Side-chain changes in a minibinder against a Stenotrophomonas Arc family DNA-binding protein

The starting design is a 91-residue, four-helix minibinder that lies against a largely helical surface of its target, an Arc family DNA-binding protein from Stenotrophomonas. All structures and binding outcomes described here are computed rather than measured.

Target sequence: MARTDPQVNFRIPAELNERLKEAAAENGRTITAELVQRLEASFRRSVDDEKVVEVVEGLKERLQVTEQHLEVAKAGALTSSAMVTTMIDRAWEGHEPPAHVKRLREASAAVAKLYGEAAAVSGDELSQRAAQLLRFHDSELRTDKEPKKVPGPKKKS

Starting design: SIIEEADEESRRLFKFLVDAFKNSEEDFNYEEPKRRARKTLSIIAKMSDEEAIELVREIINAFGFEVSEEILKFQAKKEKSNAKFLLKYFE

Predicted starting complex, target first:
Amino acid sequence: MARTDPQVNFRIPAELNERLKEAAAENGRTITAELVQRLEASFRRSVDDEKVVEVVEGLKERLQVTEQHLEVAKAGALTSSAMVTTMIDRAWEGHEPPAHVKRLREASAAVAKLYGEAAAVSGDELSQRAAQLLRFHDSELRTDKEPKKVPGPKKKS
Amino acid sequence: SIIEEADEESRRLFKFLVDAFKNSEEDFNYEEPKRRARKTLSIIAKMSDEEAIELVREIINAFGFEVSEEILKFQAKKEKSNAKFLLKYFE
């Protein structure tokens, strides 16, 4: 014990004291050292129980975050790949793009396929669906055509 | 963080896209493709949040799966932000 350790005085049942003496003797240390170790273990065991609960709750949270991360990564990869592929196709519509642009389109479509369902959508189908959505939004968002009494994007009260 | 890493990967892909429109072969006129790319990015940047969410939803559904509305909102805002950022490179 360090010379600056506080001293604590208390009474314990005689039977408990005998059990403590026997344990100290078996472990080859003083009754004081045995008591200190058992108190430390008791506090560690209580902390260990709380720590186990914290670890389990932490693992549940990390699992949930990991599942969300996977969904975010899929959503990001698929969306970015669709946009890259579509931008190339729209930009070079009616023309043969240079070789390095073709390689980027192929790489982008391959990334999308990696994160999507196997054989669910080809790169050409991806481009056509994204292009249709972009053309639909272009047509619907511009003033080139009047919608038939459909609420506009303007929100005025 | 995991979300920051995914965002960085997406920006890297768009950087490759920008580089693809820079002159690397003398026989190609990149001005019309750049103009068309700028128009597409402008459409995306100007979408309402709801319109961008629907665009992202339709794209993700085309790959055969669905994600939570929270992820759709997150990704839609990210695509609009990316579009605004990328417009600087197509002007």

Binder helix 1 lays F14, F16, L17 and F21 along a mostly nonpolar strip that includes target V84, M87, I88, A91 and L104, while binder S10 hydrogen-bonds to target S80. From helix 2, R36 hydrogen-bonds to the target backbone at A91 and E93. Helices 3 and 4 cover the target's E71 to A82 stretch. Each variant is made from, and compared with, the best design so far, called the working design. All changes are to binder residues.

The first variant, E25K with L41F, is predicted to impair binding. Loop position 25 makes no lasting contact with either charge, and position 41 in helix 2 rests on target M87 before and after. Binder K39 and T40 gain contacts with target D144 and M87, respectively, while binder Y30 loses target P98. The rigid ring may fit less well than leucine, but the contacts do not settle the cause. Neither change is kept.

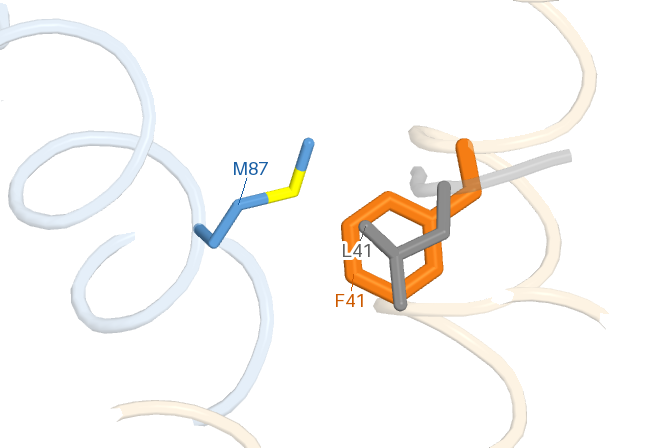
L41F beside target M87, with the old side chain in gray, the new one in orange and the target in blue. These views use one predicted model apiece and draw its polar contacts as dashes; the text follows the consensus of the predictions, so the two can differ.

Should L17A and R36L be adopted, the target is expected to be held more weakly. The variant cannot be placed reliably on the target. Alanine lacks the reach that lets L17 touch target V84, M87, I88 and L104, and leucine cannot make the side-chain hydrogen bonds that R36 offers the target backbone. Either loss could be responsible, and both changes are dropped.

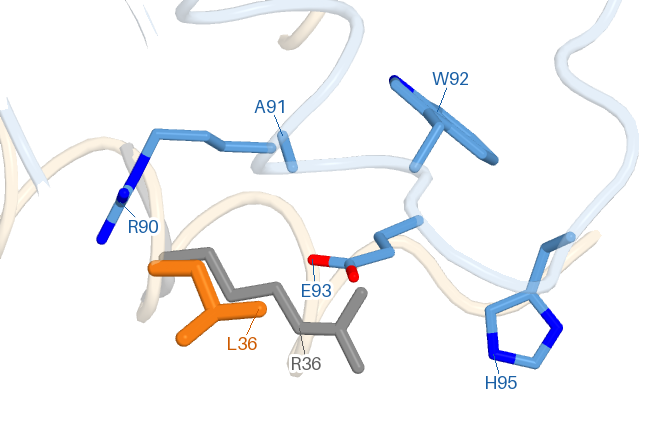
R36L, with the variant overlaid on the earlier pose, near target R90, A91, W92 and E93.

For L13I with E58R, the prediction is poorer binding. In the working design, L13 only grazes target S81 and V84, and E58 lies against target L133. The variant has no dependable binding geometry, so new contacts cannot be read. A β-branched side chain in helix 1 or the charge reversal in helix 3 might be the cause. The working design is unchanged.

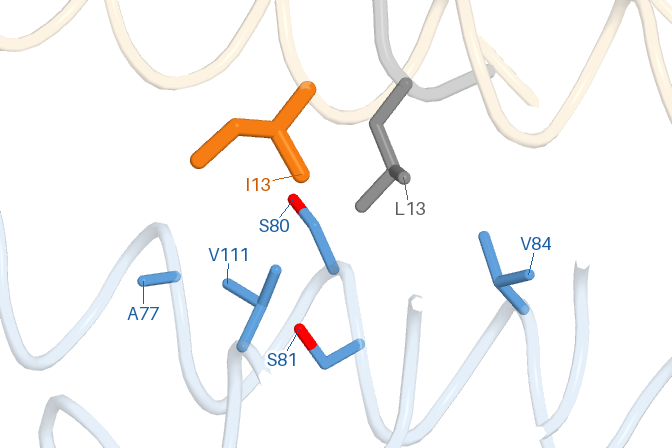
L13I, with the variant overlaid on the earlier pose, among target A77, S80, S81, V84 and V111.

Computationally, the binder carrying E25K and F28D binds comparably to the working design. Loop residue F28 leans on target W92 and P98, whereas aspartate makes no stable contact, so that aromatic packing appears dispensable. Position 25 again stays off the target, and its tolerance of lysine here hints that L41F is the costly change in the first variant. Neither change is carried forward.

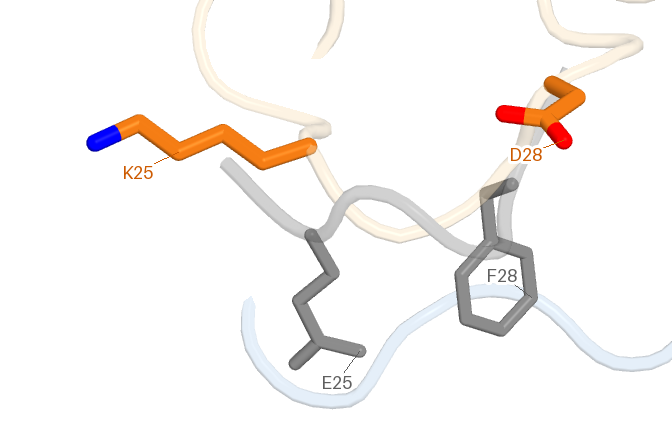
F28D and E25K, with the old binder overlaid on the new pose and no target residue near enough to draw.

Next to the working design, the E51D and F65M variant is predicted to bind about equally well. The shorter aspartate loses target H137, which binder I43 now touches. Methionine, flexible and nonpolar, keeps the contacts of F65 with target K74 and L78, suggesting that they do not require a ring. The starting design remains in place.

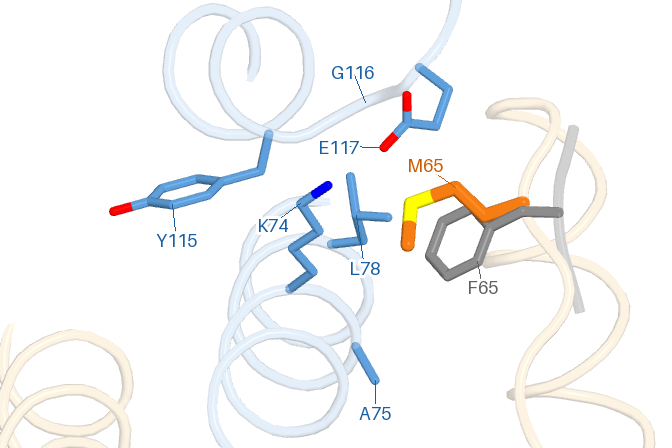
F65M near target K74, A75, L78 and Y115.

The predicted affinity with N82M exceeds that of the working design. Neither side chain at this helix 4 position makes lasting contact with the target, so the effect is presumably indirect. In helix 1, A6 gains target Y115 and L13 gains target S108 and V111, while L17 loses target I88. Methionine favors helices more than asparagine does and may improve the binder's own packing. N82M enters the working design.

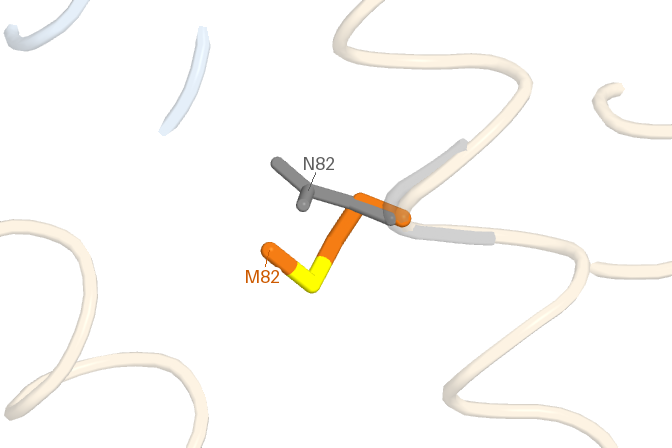
N82M, with no target residue near enough to draw.

The pair F28Y and R36Y is predicted to impair binding severely. No reliable complex emerges. In the working design, F28 touches target W92, P97 and P98, and R36 hydrogen-bonds to the backbone of target R90, A91 and E93. Tyrosine cannot reproduce arginine's array of hydrogen-bond donors. Because position 28 tolerates aspartate in an earlier variant and both variants lacking R36 fare badly, R36Y is the likelier cause, though it is not tested alone. Both changes are discarded.

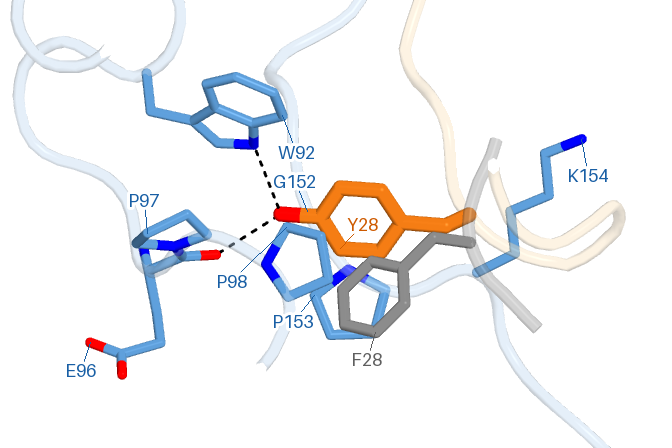
F28Y near target W92, E96, P97 and P98.

With E9L and A37L adopted, the target is expected to be held more tightly. E9 only brushes target V111 and Y115, whereas leucine settles against both and also reaches target A130 and L134. In helix 2, L37 packs against target M87, which alanine scarcely reaches. Both changes bring nonpolar bulk to nonpolar surfaces, a plausible benefit that cannot be divided between them.

The binder also shifts on the target. Its I2 reaches target G123, and its E5 hydrogen-bonds to target S127 while approaching the like charge of target D124. The losses include the hydrogen bond from binder T40 to target R90. Both leucines join N82M in the working design.

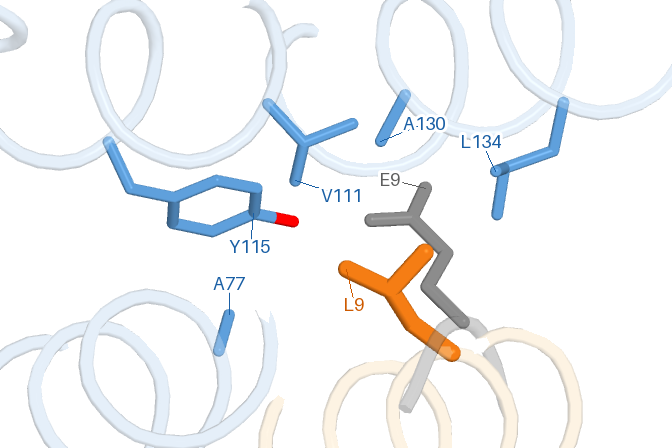
E9L, with the old binder overlaid on the new pose, among target A77, V111, Y115, A130 and L134.

For D27H with F63Y, predicted binding is essentially unaffected. Loop position 27 has no persistent target partner in either form. Tyrosine at 63 retains the contacts with target L78, A112 and G116 and gives up target A82, so the ring seems to do much the same job with a hydroxyl attached. The pair is not retained.

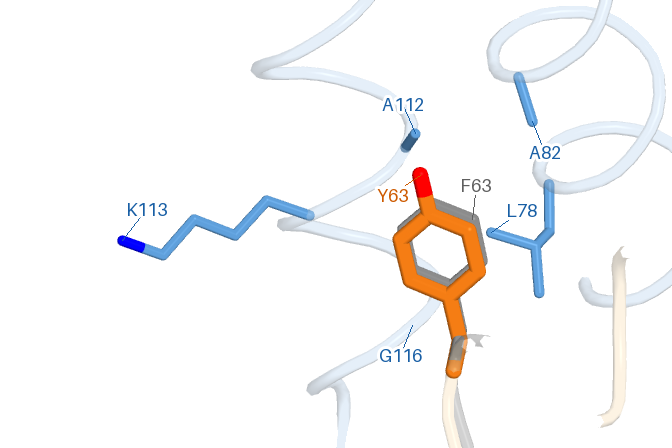
F63Y among target L78, A82, A112, K113 and G116.

In the computed comparison, the binder carrying L13F binds far less favorably than the working design. Leucine sits against target S81, S108 and L134. Phenylalanine keeps only target S108 of these and meets target L104, A107 and V111 instead, while binder L9 loses target Y115 and binder E5 no longer packs against target S127. The ring probably does not fit the leucine's space and disturbs the seating of helix 1, despite finding new partners. L13 stays.

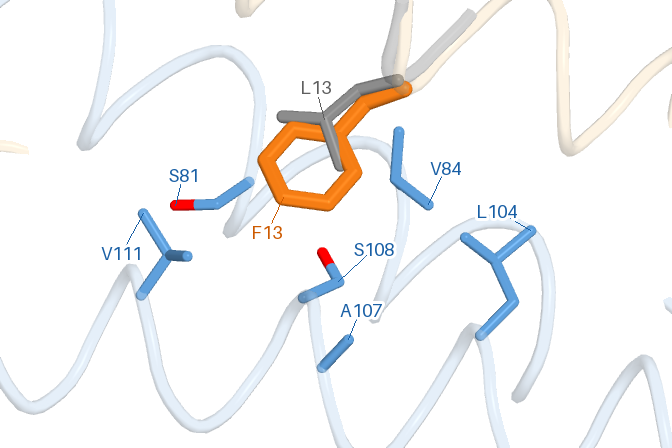
L13F, with the old binder overlaid on the new pose, among target S81, V84, L104, A107, S108 and V111.

Relative to the working design, the P33A and L55Y variant is modelled to bind better. Alanine preserves proline's contacts with target A91 and W92 and may let helix 2 form more regularly. In helix 3, L55 has no stable target contact at this stage, but the longer tyrosine reaches target M83, and methionine generally pairs well with aromatic rings. Binder S24 gains contact with target W92 and a hydrogen bond to target H100, while binder L9, F14 and F28 lose target L134, M87 and W92, respectively. Either change could account for the gain, and both are carried forward.

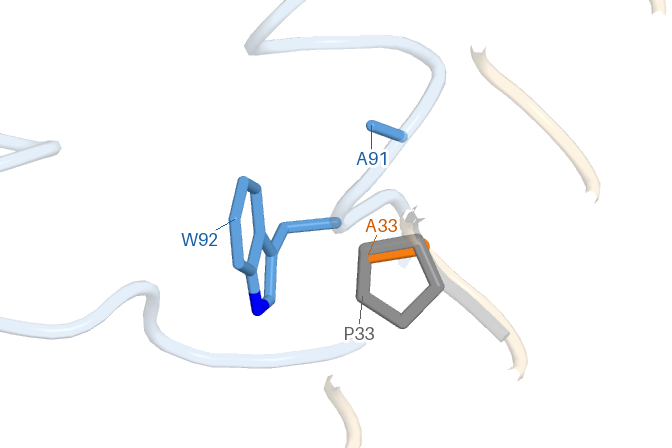
P33A beside target A91 and W92.

The predicted affinity with I2A roughly equals that of the working design. Isoleucine touches target H69, L70, A73 and G123, whereas alanine only skims the last two. Binder S10 loses its hydrogen bond to the backbone of target G76, but binder L9 and V67 pick up target A77 and E71, respectively. These gains may compensate, or packing at the helix tip may count for little. I2 is retained.

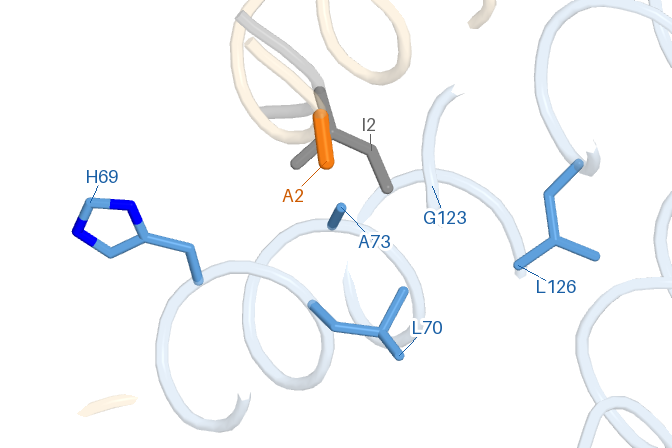
I2A near target H69, L70, A73, G123 and L126.

D27H with F63Y, now made in the updated working design, again leaves predicted binding about where it is. Here D27 hydrogen-bonds to target W92 and touches target P98. Histidine lies against both without that bond, and binder N29 also meets target W92. Tyrosine at 63 adds target A82 and G116 to the existing contacts with target L78 and A112. The extra contacts bring no evident net benefit, and the pair is set aside.

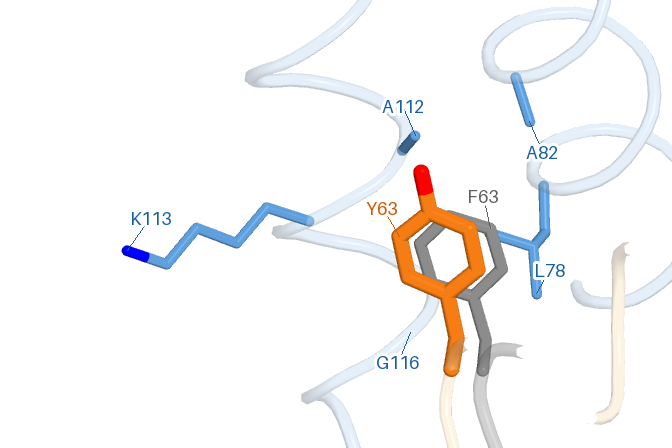
F63Y with neighboring target L78, A82, A112, K113 and G116.

Should R12F be adopted, the model has the target held more weakly. R12 in helix 1 forms a salt bridge with target D138, whereas phenylalanine makes only glancing contact with target L134. The bond from binder S10 to the backbone of target G76 also disappears, but it does so without penalty in I2A, which makes the lost charge pair the likelier explanation. R12 is kept.

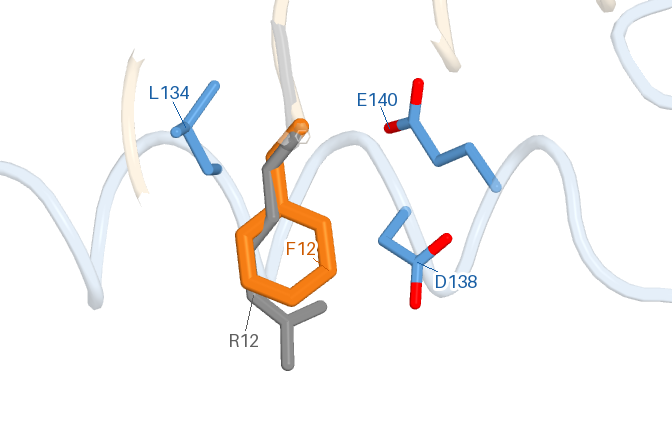
R12F near target L134, D138 and E140.

For S10M with F65A, the computed result is much poorer binding. S10 hydrogen-bonds to target S80 and the backbone of target G76. Methionine touches both but bonds to neither, and it may be too large for this close approach between helices. Alanine at 65 gives up target K74 and hardly reaches target L78, and binder F16 loses target D138. This variant alone cannot separate the two changes, and both are rejected.

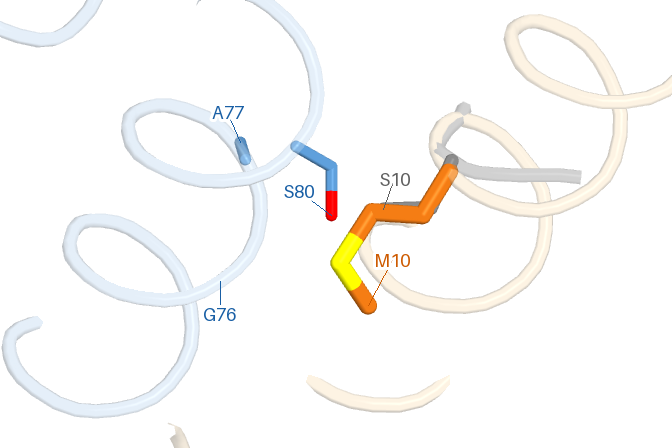
S10M beside target G76, A77 and S80.

Computationally, the binder carrying I71T is on a par with the working design. Threonine in helix 4 keeps isoleucine's contacts with target E71 and V72 and adds a hydrogen bond to that glutamate, as does binder S68. Meanwhile binder E79 loses its hydrogen bond to target S80, and binder V56 parts from target T79. The gains and losses may cancel, and the change is not taken up.

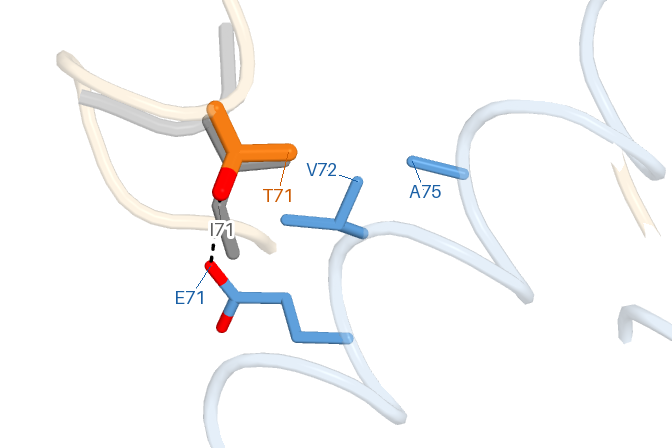
I71T beside target E71, V72 and A75.

Compared with the working design, the D27H and F65A variant is expected to bind about as well. Histidine again trades the hydrogen bond to target W92 for packing, and binder N29 gains a hydrogen bond to target H95. Alanine at 65 again loses target K74. Its tolerance here suggests that S10M drives the large loss in the earlier pairing. Neither change is adopted.

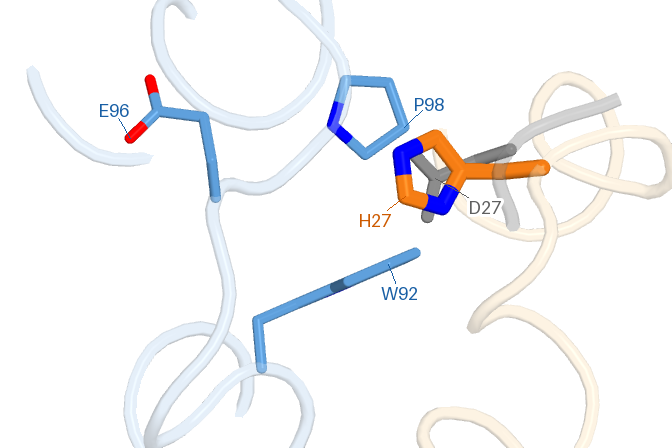
D27H near target W92, E96 and P98.

The best design overall carries E9L, P33A, A37L, L55Y and N82M. It is predicted to bind far better than the starting design, and its interface is modelled with confidence.

Final design: SIIEEADELSRRLFKFLVDAFKNSEEDFNYEEAKRRLRKTLSIIAKMSDEEAIEYVREIINAFGFEVSEEILKFQAKKEKSMAKFLLKYFE

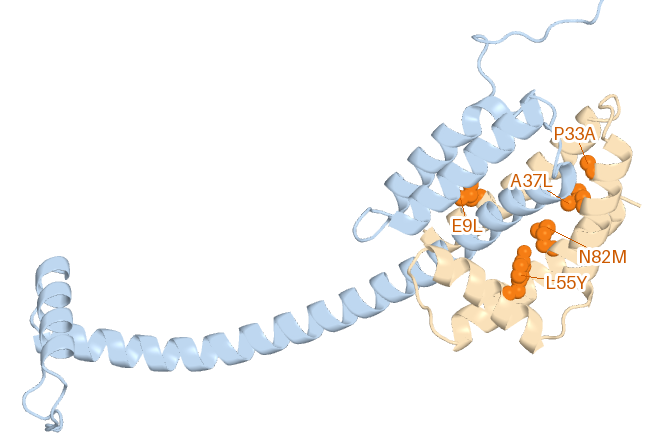
The whole final complex, with the target in pale blue, the binder in pale orange and the side chains that differ from the start as orange spheres.

The predictions favor a binder whose helix 1 carries much of the interface through nonpolar side chains of fitting size: L9 against target Y115 and A130, L13 between target S81, S108 and L134, and F14, L17 and F21 along the target's S80 to W92 stretch. They also favor covering target M87 and M83 with binder L37 and Y55, although these changes, like E9L and P33A, are assessed only in pairs. Helix-friendly residues at binder positions 33 and 82 may support this surface.

Among polar contacts, the predictions favor a small hydrogen-bonding serine at binder position 10, arginine at 12 opposite target D138, and probably arginine at 36 against the target backbone at A91 and E93. Binder positions 2, 27, 28, 63, 65 and 71 accept at least some substitutions with little predicted effect. The changes to avoid are extra bulk at position 13 and probably 10, and the exchange of either arginine for a hydrophobic or aromatic side chain.